# An antibody Fv against a Bacillales anti-sigma factor antagonist

The surface this antibody covers is a patch of helices and adjoining loops on an anti-sigma factor antagonist from Bacillales, where exposed hydrophobic side chains lie among charged and polar ones. All structures and binding effects here are computed, and would need confirming at the bench.

The target: MADINQIDDIVVVTLAGELDNLQANRIRSTISSSIFTGKVRGIIWDLSRLGFMDSAGIGLILGRMRDLAPYNGETFIINPSPTMEKIFNFSGLGSNIRHGSVESVIGEIGGVLYEK

The starting heavy chain (HC) and light chain (LC) variable domains: VH: DVQLQESGPSLVKPSQTLSLTCSVTGDSITDDIWSWIRKFPGNRLEYMGYVFDERITGYNPSLKSRISITRDTSKNQYYLDLNSVTTEDTATYYCANQGLAYWGQGTLVTVSA VL: DIVLTQSPATLSVTPGNSVSLSCRASQSVSNKLHWYQQKSHESPRLLIKYATTLESGIPSRFSGSGSGTDFTLSINSVETEDFGMYFCQQNGGGSITFGGGTKLEIK

Modelled complex:
Amino acid sequence: MADINQIDDIVVVTLAGELDNLQANRIRSTISSSIFTGKVRGIIWDLSRLGFMDSAGIGLILGRMRDLAPYNGETFIINPSPTMEKIFNFSGLGSNIRHGSVESVIGEIGGVLYEK
Amino acid sequence: DVQLQESGPSLVKPSQTLSLTCSVTGDSITDDIWSWIRKFPGNRLEYMGYVFDERITGYNPSLKSRISITRDTSKNQYYLDLNSVTTEDTATYYCANQGLAYWGQGTLVTVSA
Amino acid sequence: DIVLTQSPATLSVTPGNSVSLSCRASQSVSNKLHWYQQKSHESPRLLIKYATTLESGIPSRFSGSGSGTDFTLSINSVETEDFGMYFCQQNGGGSITFGGGTKLEIK
């Protein structure tokens, strides 16, 4: 189960249950199209309701983070399970993890935009 | 303390599958990431991949079509299978824990006719 | 993949002198850079984790510095047991990679 919403220049991907290959491919296609517009400055992966993610799901996040890098976009992973947090830390994503609300992370991205 | 020990054949023929076992003692392999690394002649190290469980693995893209890493928690072991080997797969193979802090002693595998 | 370039390839030193080994990443790895020692016929030994943190049981003559793309391993007053290969390793992005190594040998 996956919902993709764009709030201004931030894409919020909300995942629930388990992420299967069909959903992963749809998410990949949709987010890649959004990134190519050059108007996405951040992606927030909300894992609060996600029970499980396999290697394909992990690769989905890493691939989109790589796609966003030329645009200096930020990636955040919200509320991963303890198991997923261990795997993300091993994969070099530990600094991208947040525990809290989507609204607070959107504020973090916006704060960077107002910095002089 | 965690100890790792590689085991398997020291000689494999080209086109065969290289199969290795890592036996872990001193801790359970459950809920941790377990890795395979190899060192080629000439001292080049290559990270091969990891297993967490049956559904979560990560493989070096250069090996992805040939590599499989699996585990058996009842034996506290995890395994490397590398298909279709060539002489370029001759290396010393190591297993290692999550932080790559504890390594096995290594096992030399030679691929030759 | 992130390429780690180690220099020099070989470093000859008289015991008692101090040395520095370089590791440069092709793109930023933040502090996700780790240092290993490997002596002949031994497995790699973790020395420094996260660029600067000394692993438990490692002599204090070893130290690490740097962040981003430029990292240094320093050995203050090299001892005879320190000769061997030194590797850097990153997990700051993409697949885990290792540097090509620096051989530390007696002068």

Numbering runs sequentially along each chain, and residues without an HC or LC label belong to the target. Each round makes one or more substitutions in the parent, the best design so far.

## The heavy chain over the target's helix and loops

At the outset, HC Ile33, HC Tyr47, HC Tyr50 and LC Ile96 gather around Phe90. On the same target helix, Lys86 forms a salt bridge with HC Asp32 and a hydrogen bond with the backbone of HC Asp31.

Round 1 evaluates HC Ile33→Lys, and the result is predicted to be a far looser binder than the parent. The isoleucine, in CDR-H1, lies against Ile87 and Phe90, whereas the variant cannot be placed reliably on the target. The likely cost is burying a charge on a hydrophobic surface, close to the like-charged Lys86.

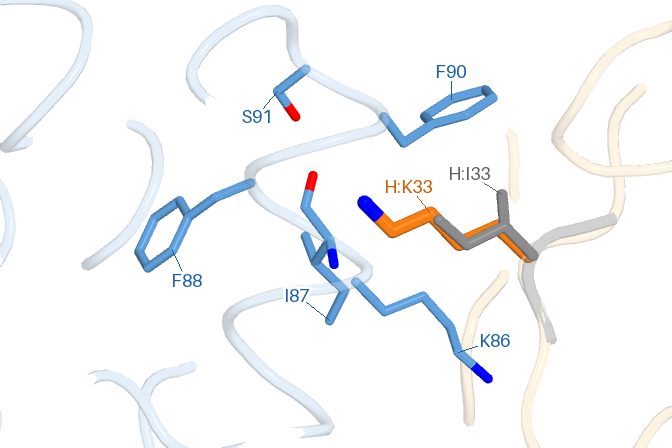
HC Ile33→Lys laid onto the parent's pose near Lys86, Ile87 and Phe90, with the old side chain gray, the new one orange and target residues blue. Dashes in these pictures mark polar contacts in a single prediction; the text follows the consensus of the predictions, so the two can differ.

The HC Arg55→Gly mutant of round 2 should bind less avidly than the parent. This CDR-H2 arginine pairs with Glu18, rests on the target's Phe52 and hydrogen-bonds to Ser55, main chain to main chain. The mutant's pose is uncertain, but glycine leaves nothing to cover the aromatic ring and may make the loop too flexible.

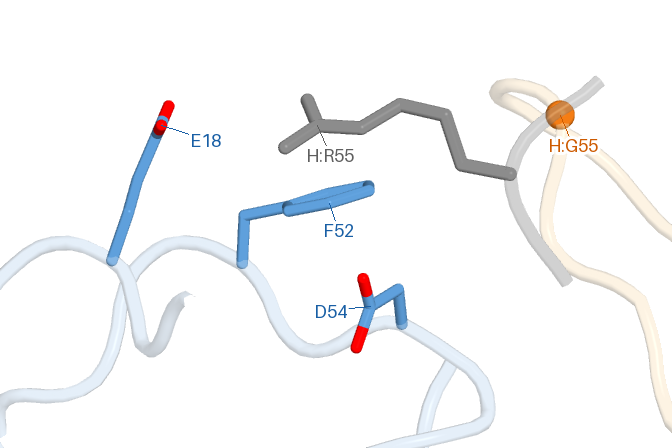
HC Arg55→Gly with target Glu18, Phe52 and Asp54.

Predicted affinity goes down with HC Phe52→Tyr in round 3. The phenylalanine, also in CDR-H2, sits on Thr83 and Ile87. No dependable pose emerges for tyrosine, so I can only infer that its hydroxyl lacks room or a partner.

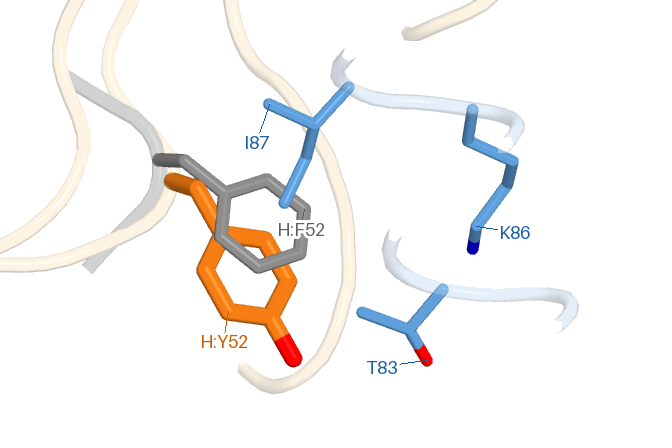
HC Phe52→Tyr with target Thr83, Lys86 and Ile87.

Round 4 combines HC Ile33→Asp, HC Ser35→Gly and HC Phe52→Gly, giving a much looser binder in the prediction. In the parent, HC Ser35 only grazes Phe90, while the other two cover Thr83, Ile87 and Phe90 between them. The variant finds no settled position. Stripping that cover and adding a charge is a plausible cause, though the substitutions cannot be judged separately.

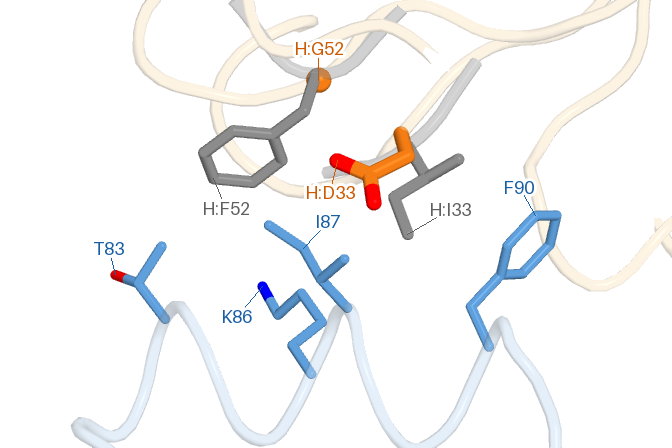
HC Ile33→Asp and HC Phe52→Gly laid onto the parent's pose near target Thr83, Lys86, Ile87 and Phe90.

In round 5, the HC Gln98→Thr mutant is expected to hold the target less well than the parent. The CDR-H3 glutamine lies along Lys86. A shorter, branched threonine may miss that contact or distort the loop, but the mutant's placement is too uncertain to tell.

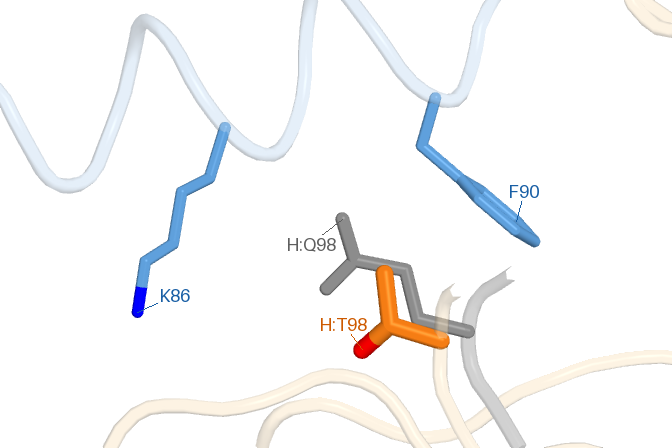
HC Gln98→Thr with target Lys86 and Phe90.

## The light chain at the end of the helix

With LC Lys32→Asn in round 6, predicted affinity rises sharply, and this variant becomes the parent. The CDR-L1 lysine makes no consistent contact, and the asparagine only brushes the target's Gly92. Nearby, however, LC Asn91 gains a main-chain hydrogen bond to that glycine, while HC Gln98 eases away from Lys86. I suspect that a short, neutral side chain lets the light chain settle against the exposed backbone.

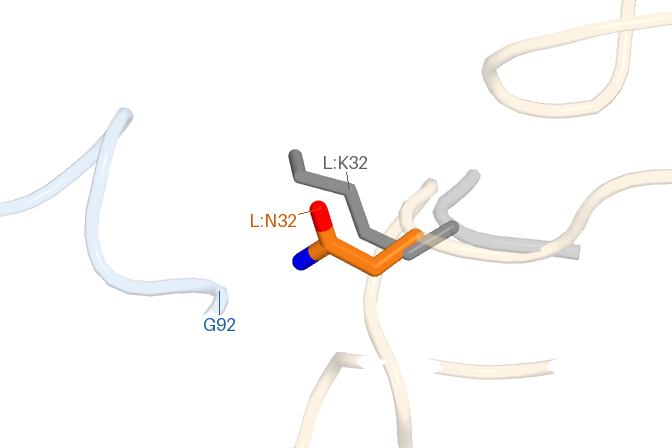
LC Lys32→Asn with target Gly92.

Round 7 tests LC Gly93→Met, which is modelled as a tighter binder and is carried forward. The CDR-L3 glycine scarcely reaches Arg66. Methionine lies against both Met65 and Arg66, with a backbone hydrogen bond to the latter, and LC Gly94 gains a main-chain bond to Ser91. HC Ile56 loses touch with the target's Phe52, but covering fresh surface with a flexible, nonpolar side chain apparently outweighs that.

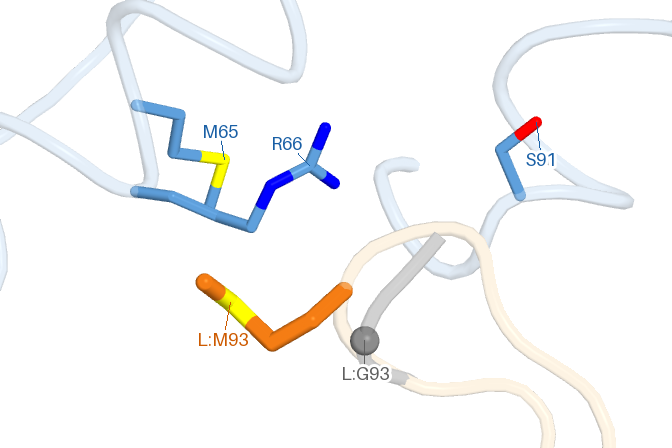
LC Gly93→Met with target Met65, Arg66 and Ser91.

The LC Gly92→Asp mutant of round 8 should bind about as the parent does, and is not kept. Glycine skims Ser91, and aspartate skims both Ser91 and the target's Gly92. LC Met93 picks up a main-chain bond to Ser91, but the carboxylate itself finds no charged partner, which may be why little changes.

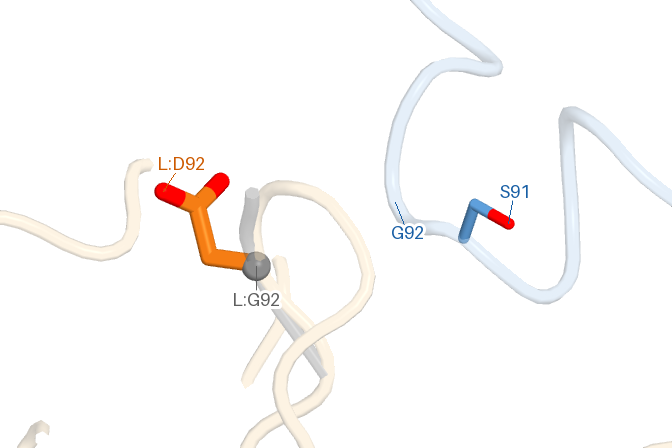
LC Gly92→Asp with target Ser91 and Gly92.

## Around the CDR-H2 loop

In round 9, computed affinity falls for HC Ile56→Asn. Both side chains reach Ile87, but with asparagine the backbone hydrogen bonds from HC Arg55 and HC Thr57 to Ser55 disappear. HC Arg55 recovers its salt bridge with Glu18, which had lapsed in the parent, yet this does not compensate. A polar amide probably seats the loop poorly in these hydrophobic surroundings.

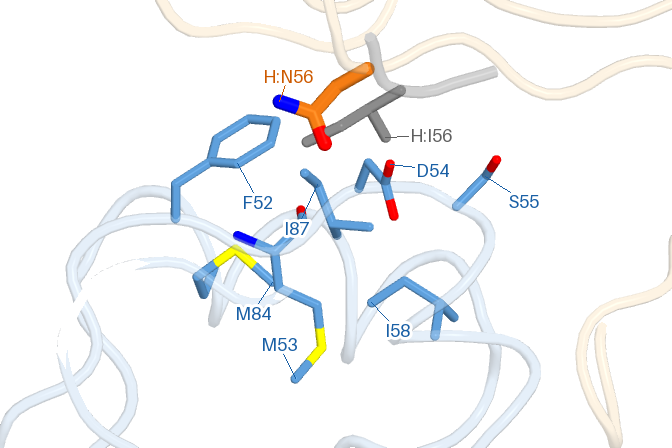
HC Ile56→Asn with target Phe52, Met53, Asp54, Ser55, Ile58, Met84 and Ile87.

Round 10 looks at HC Thr57→Ile, predicted to be about as tight a binder as the parent, which stays in place. Either residue bonds to Ser55 through its backbone, so the threonine hydroxyl seems dispensable.

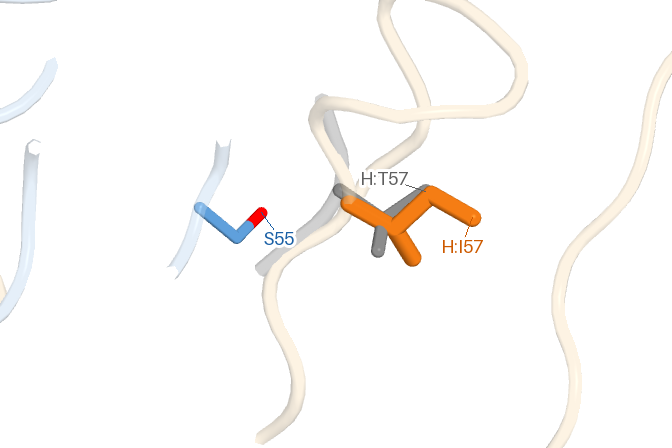
HC Thr57→Ile with target Ser55.

The round 11 mutant, carrying HC Ile56→Phe, HC Gln98→Asp and LC Asn32→Tyr, should bind far less avidly than the parent. In the parent, HC Ile56 contacts Ile87, HC Gln98 lightly touches Lys86 and Phe90, and LC Asn32 now nestles against the target's Gly92 and hydrogen-bonds to its backbone. The mutant has no trustworthy pose. Either new ring could crowd its site, and the aspartate puts a charge near Phe90, but the loss cannot be pinned on any one of them.

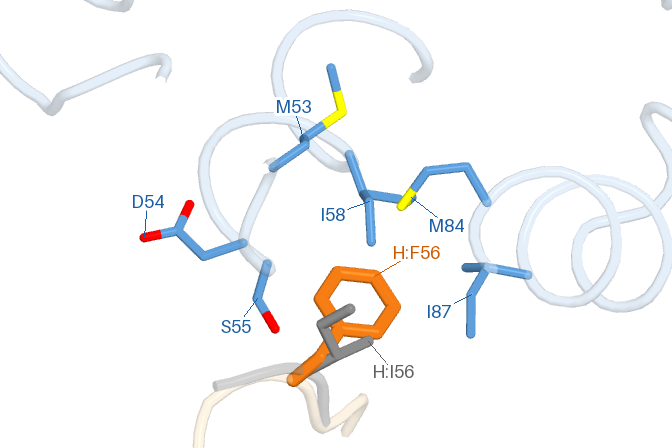
HC Ile56→Phe laid onto the parent's pose near target Met53, Asp54, Ser55, Ile58, Met84 and Ile87.

Round 12 brings together HC Asp53→Thr, HC Ile56→Met and LC Gly92→Ser. Predicted affinity goes up, and all three pass into the new parent. HC residue 53 makes no lasting contact before or after, and LC residue 92 still only skims Ser91. The methionine, though, reaches Met53, Asp54 and Ile58 as well as Ile87.

Around it, HC Tyr50 gains contact with Ile87, HC Phe52 meets Lys86, and HC Arg55 forms a salt bridge with Asp54. HC Tyr47 lets go of Phe90, and LC Met93 no longer lies against Arg66. A long, unbranched side chain filling out the site at HC position 56 is an attractive explanation, but no variant isolates it.

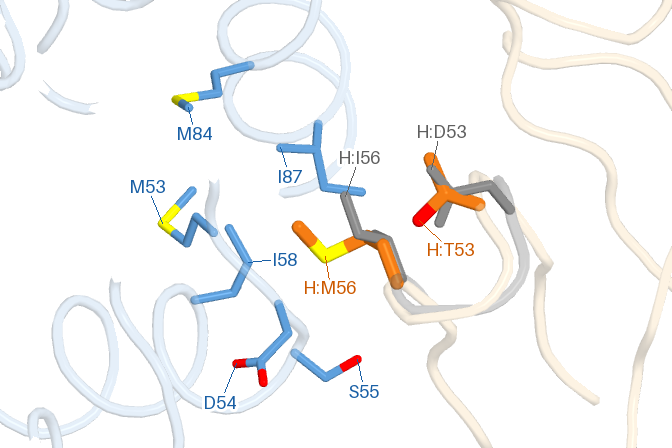
HC Ile56→Met and HC Asp53→Thr with target Met53, Asp54, Ser55, Ile58, Met84 and Ile87.

## Side chains around Phe90 and Ser55

Round 13 evaluates HC Tyr50→Phe, and the modelled binder is about as tight as the parent, so tyrosine stays. Both rings lie on Ile87 and Phe90, suggesting that the ring does the work and the hydroxyl adds little.

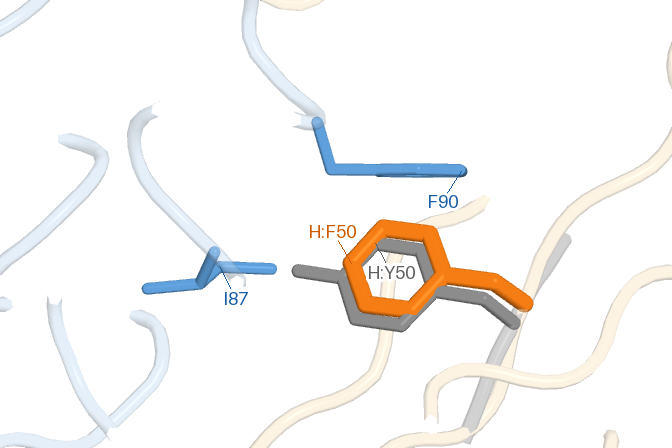
HC Tyr50→Phe with target Ile87 and Phe90.

The HC Thr57→Met mutant of round 14 should bind much as the parent does, and is set aside. The backbone bond to Ser55 persists and the longer side chain finds nothing new. As with isoleucine, the main chain appears to be what counts here.

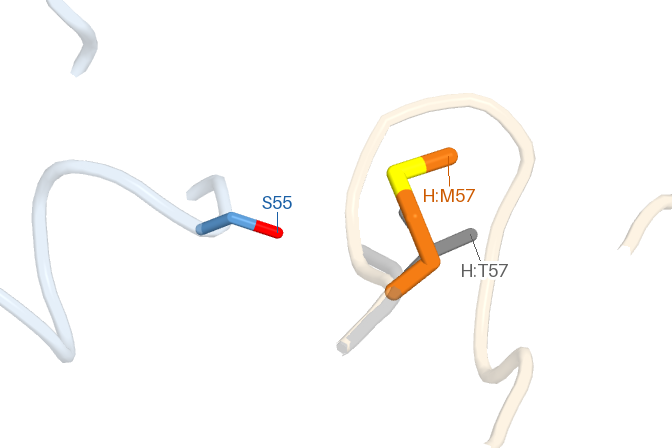
HC Thr57→Met with target Ser55.

Predicted affinity stays about level for HC Arg55→His in round 15, and arginine is retained. Histidine gives up the salt bridge with Asp54 but keeps the contact with the target's Phe52 and the backbone bonds to Ser55. Taken with the glycine result, this suggests that the position needs a side chain able to cover that ring more than it needs a charge.

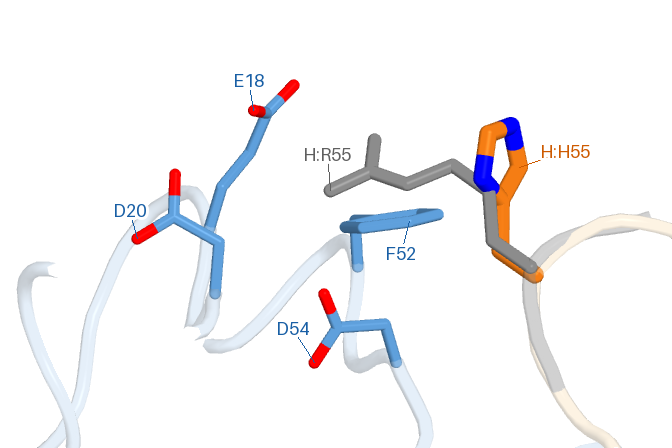
HC Arg55→His with target Glu18, Asp20, Phe52 and Asp54.

Round 16 tests LC Ile96→Phe, which is computed to bind about as tightly as the parent and is not adopted. Either CDR-L3 side chain rests on Phe90. LC Met93 regains its contact with Arg66, while HC Arg55 and HC Thr57 each lose a backbone hydrogen bond to Ser55, so the changes may roughly cancel.

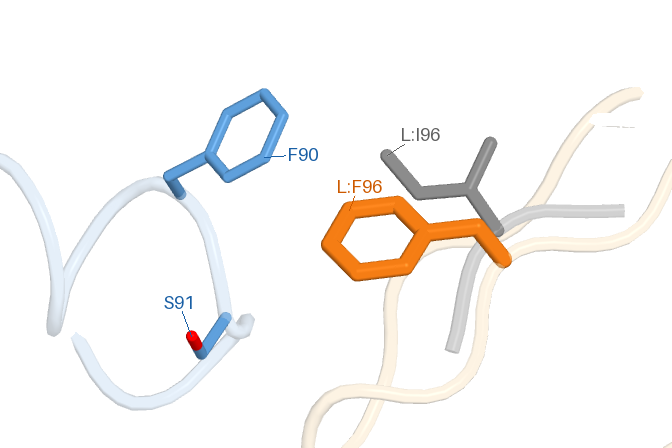
LC Ile96→Phe with target Phe90 and Ser91.

## What the target wants from a binder

The best design overall comes from round 12 and carries HC Asp53→Thr, HC Ile56→Met, LC Lys32→Asn, LC Gly92→Ser and LC Gly93→Met. It is predicted to bind far better than the starting antibody, and its interface is modelled with confidence.

Its sequence: VH: DVQLQESGPSLVKPSQTLSLTCSVTGDSITDDIWSWIRKFPGNRLEYMGYVFTERMTGYNPSLKSRISITRDTSKNQYYLDLNSVTTEDTATYYCANQGLAYWGQGTLVTVSA VL: DIVLTQSPATLSVTPGNSVSLSCRASQSVSNNLHWYQQKSHESPRLLIKYATTLESGIPSRFSGSGSGTDFTLSINSVETEDFGMYFCQQNSMGSITFGGGTKLEIK

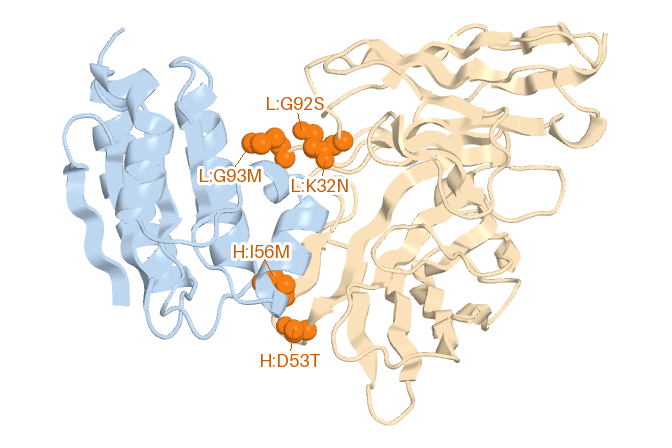
The whole final complex, with the target pale blue, the binder pale orange and side chains that differ from the start as orange spheres.

The predictions favor nonpolar cover for Ile87 and Phe90: isoleucine at HC 33, phenylalanine at HC 52, an aromatic ring at HC 50, and isoleucine or phenylalanine at LC 96. Methionine at LC 93 extends that cover to Met65. Methionine at HC 56 extends it to Met53 and Ile58, although its benefit is seen only alongside other substitutions.

Around this core, the favored designs keep HC Asp32 paired with Lys86 and make main-chain hydrogen bonds, from CDR-H2 to Ser55 and from CDR-L3 to Ser91 and Gly92. The small, neutral asparagine at LC 32 brings the largest predicted gain. HC 55 accepts arginine or histidine, and HC 57 and LC 92 appear tolerant.

The predictions argue against a charge at HC 33, an added hydroxyl at HC 52, glycine at HC 55, a polar amide at HC 56 and threonine at HC 98. On this surface, they favor close hydrophobic fit and backbone pairing over salt bridges to Glu18 or Asp54.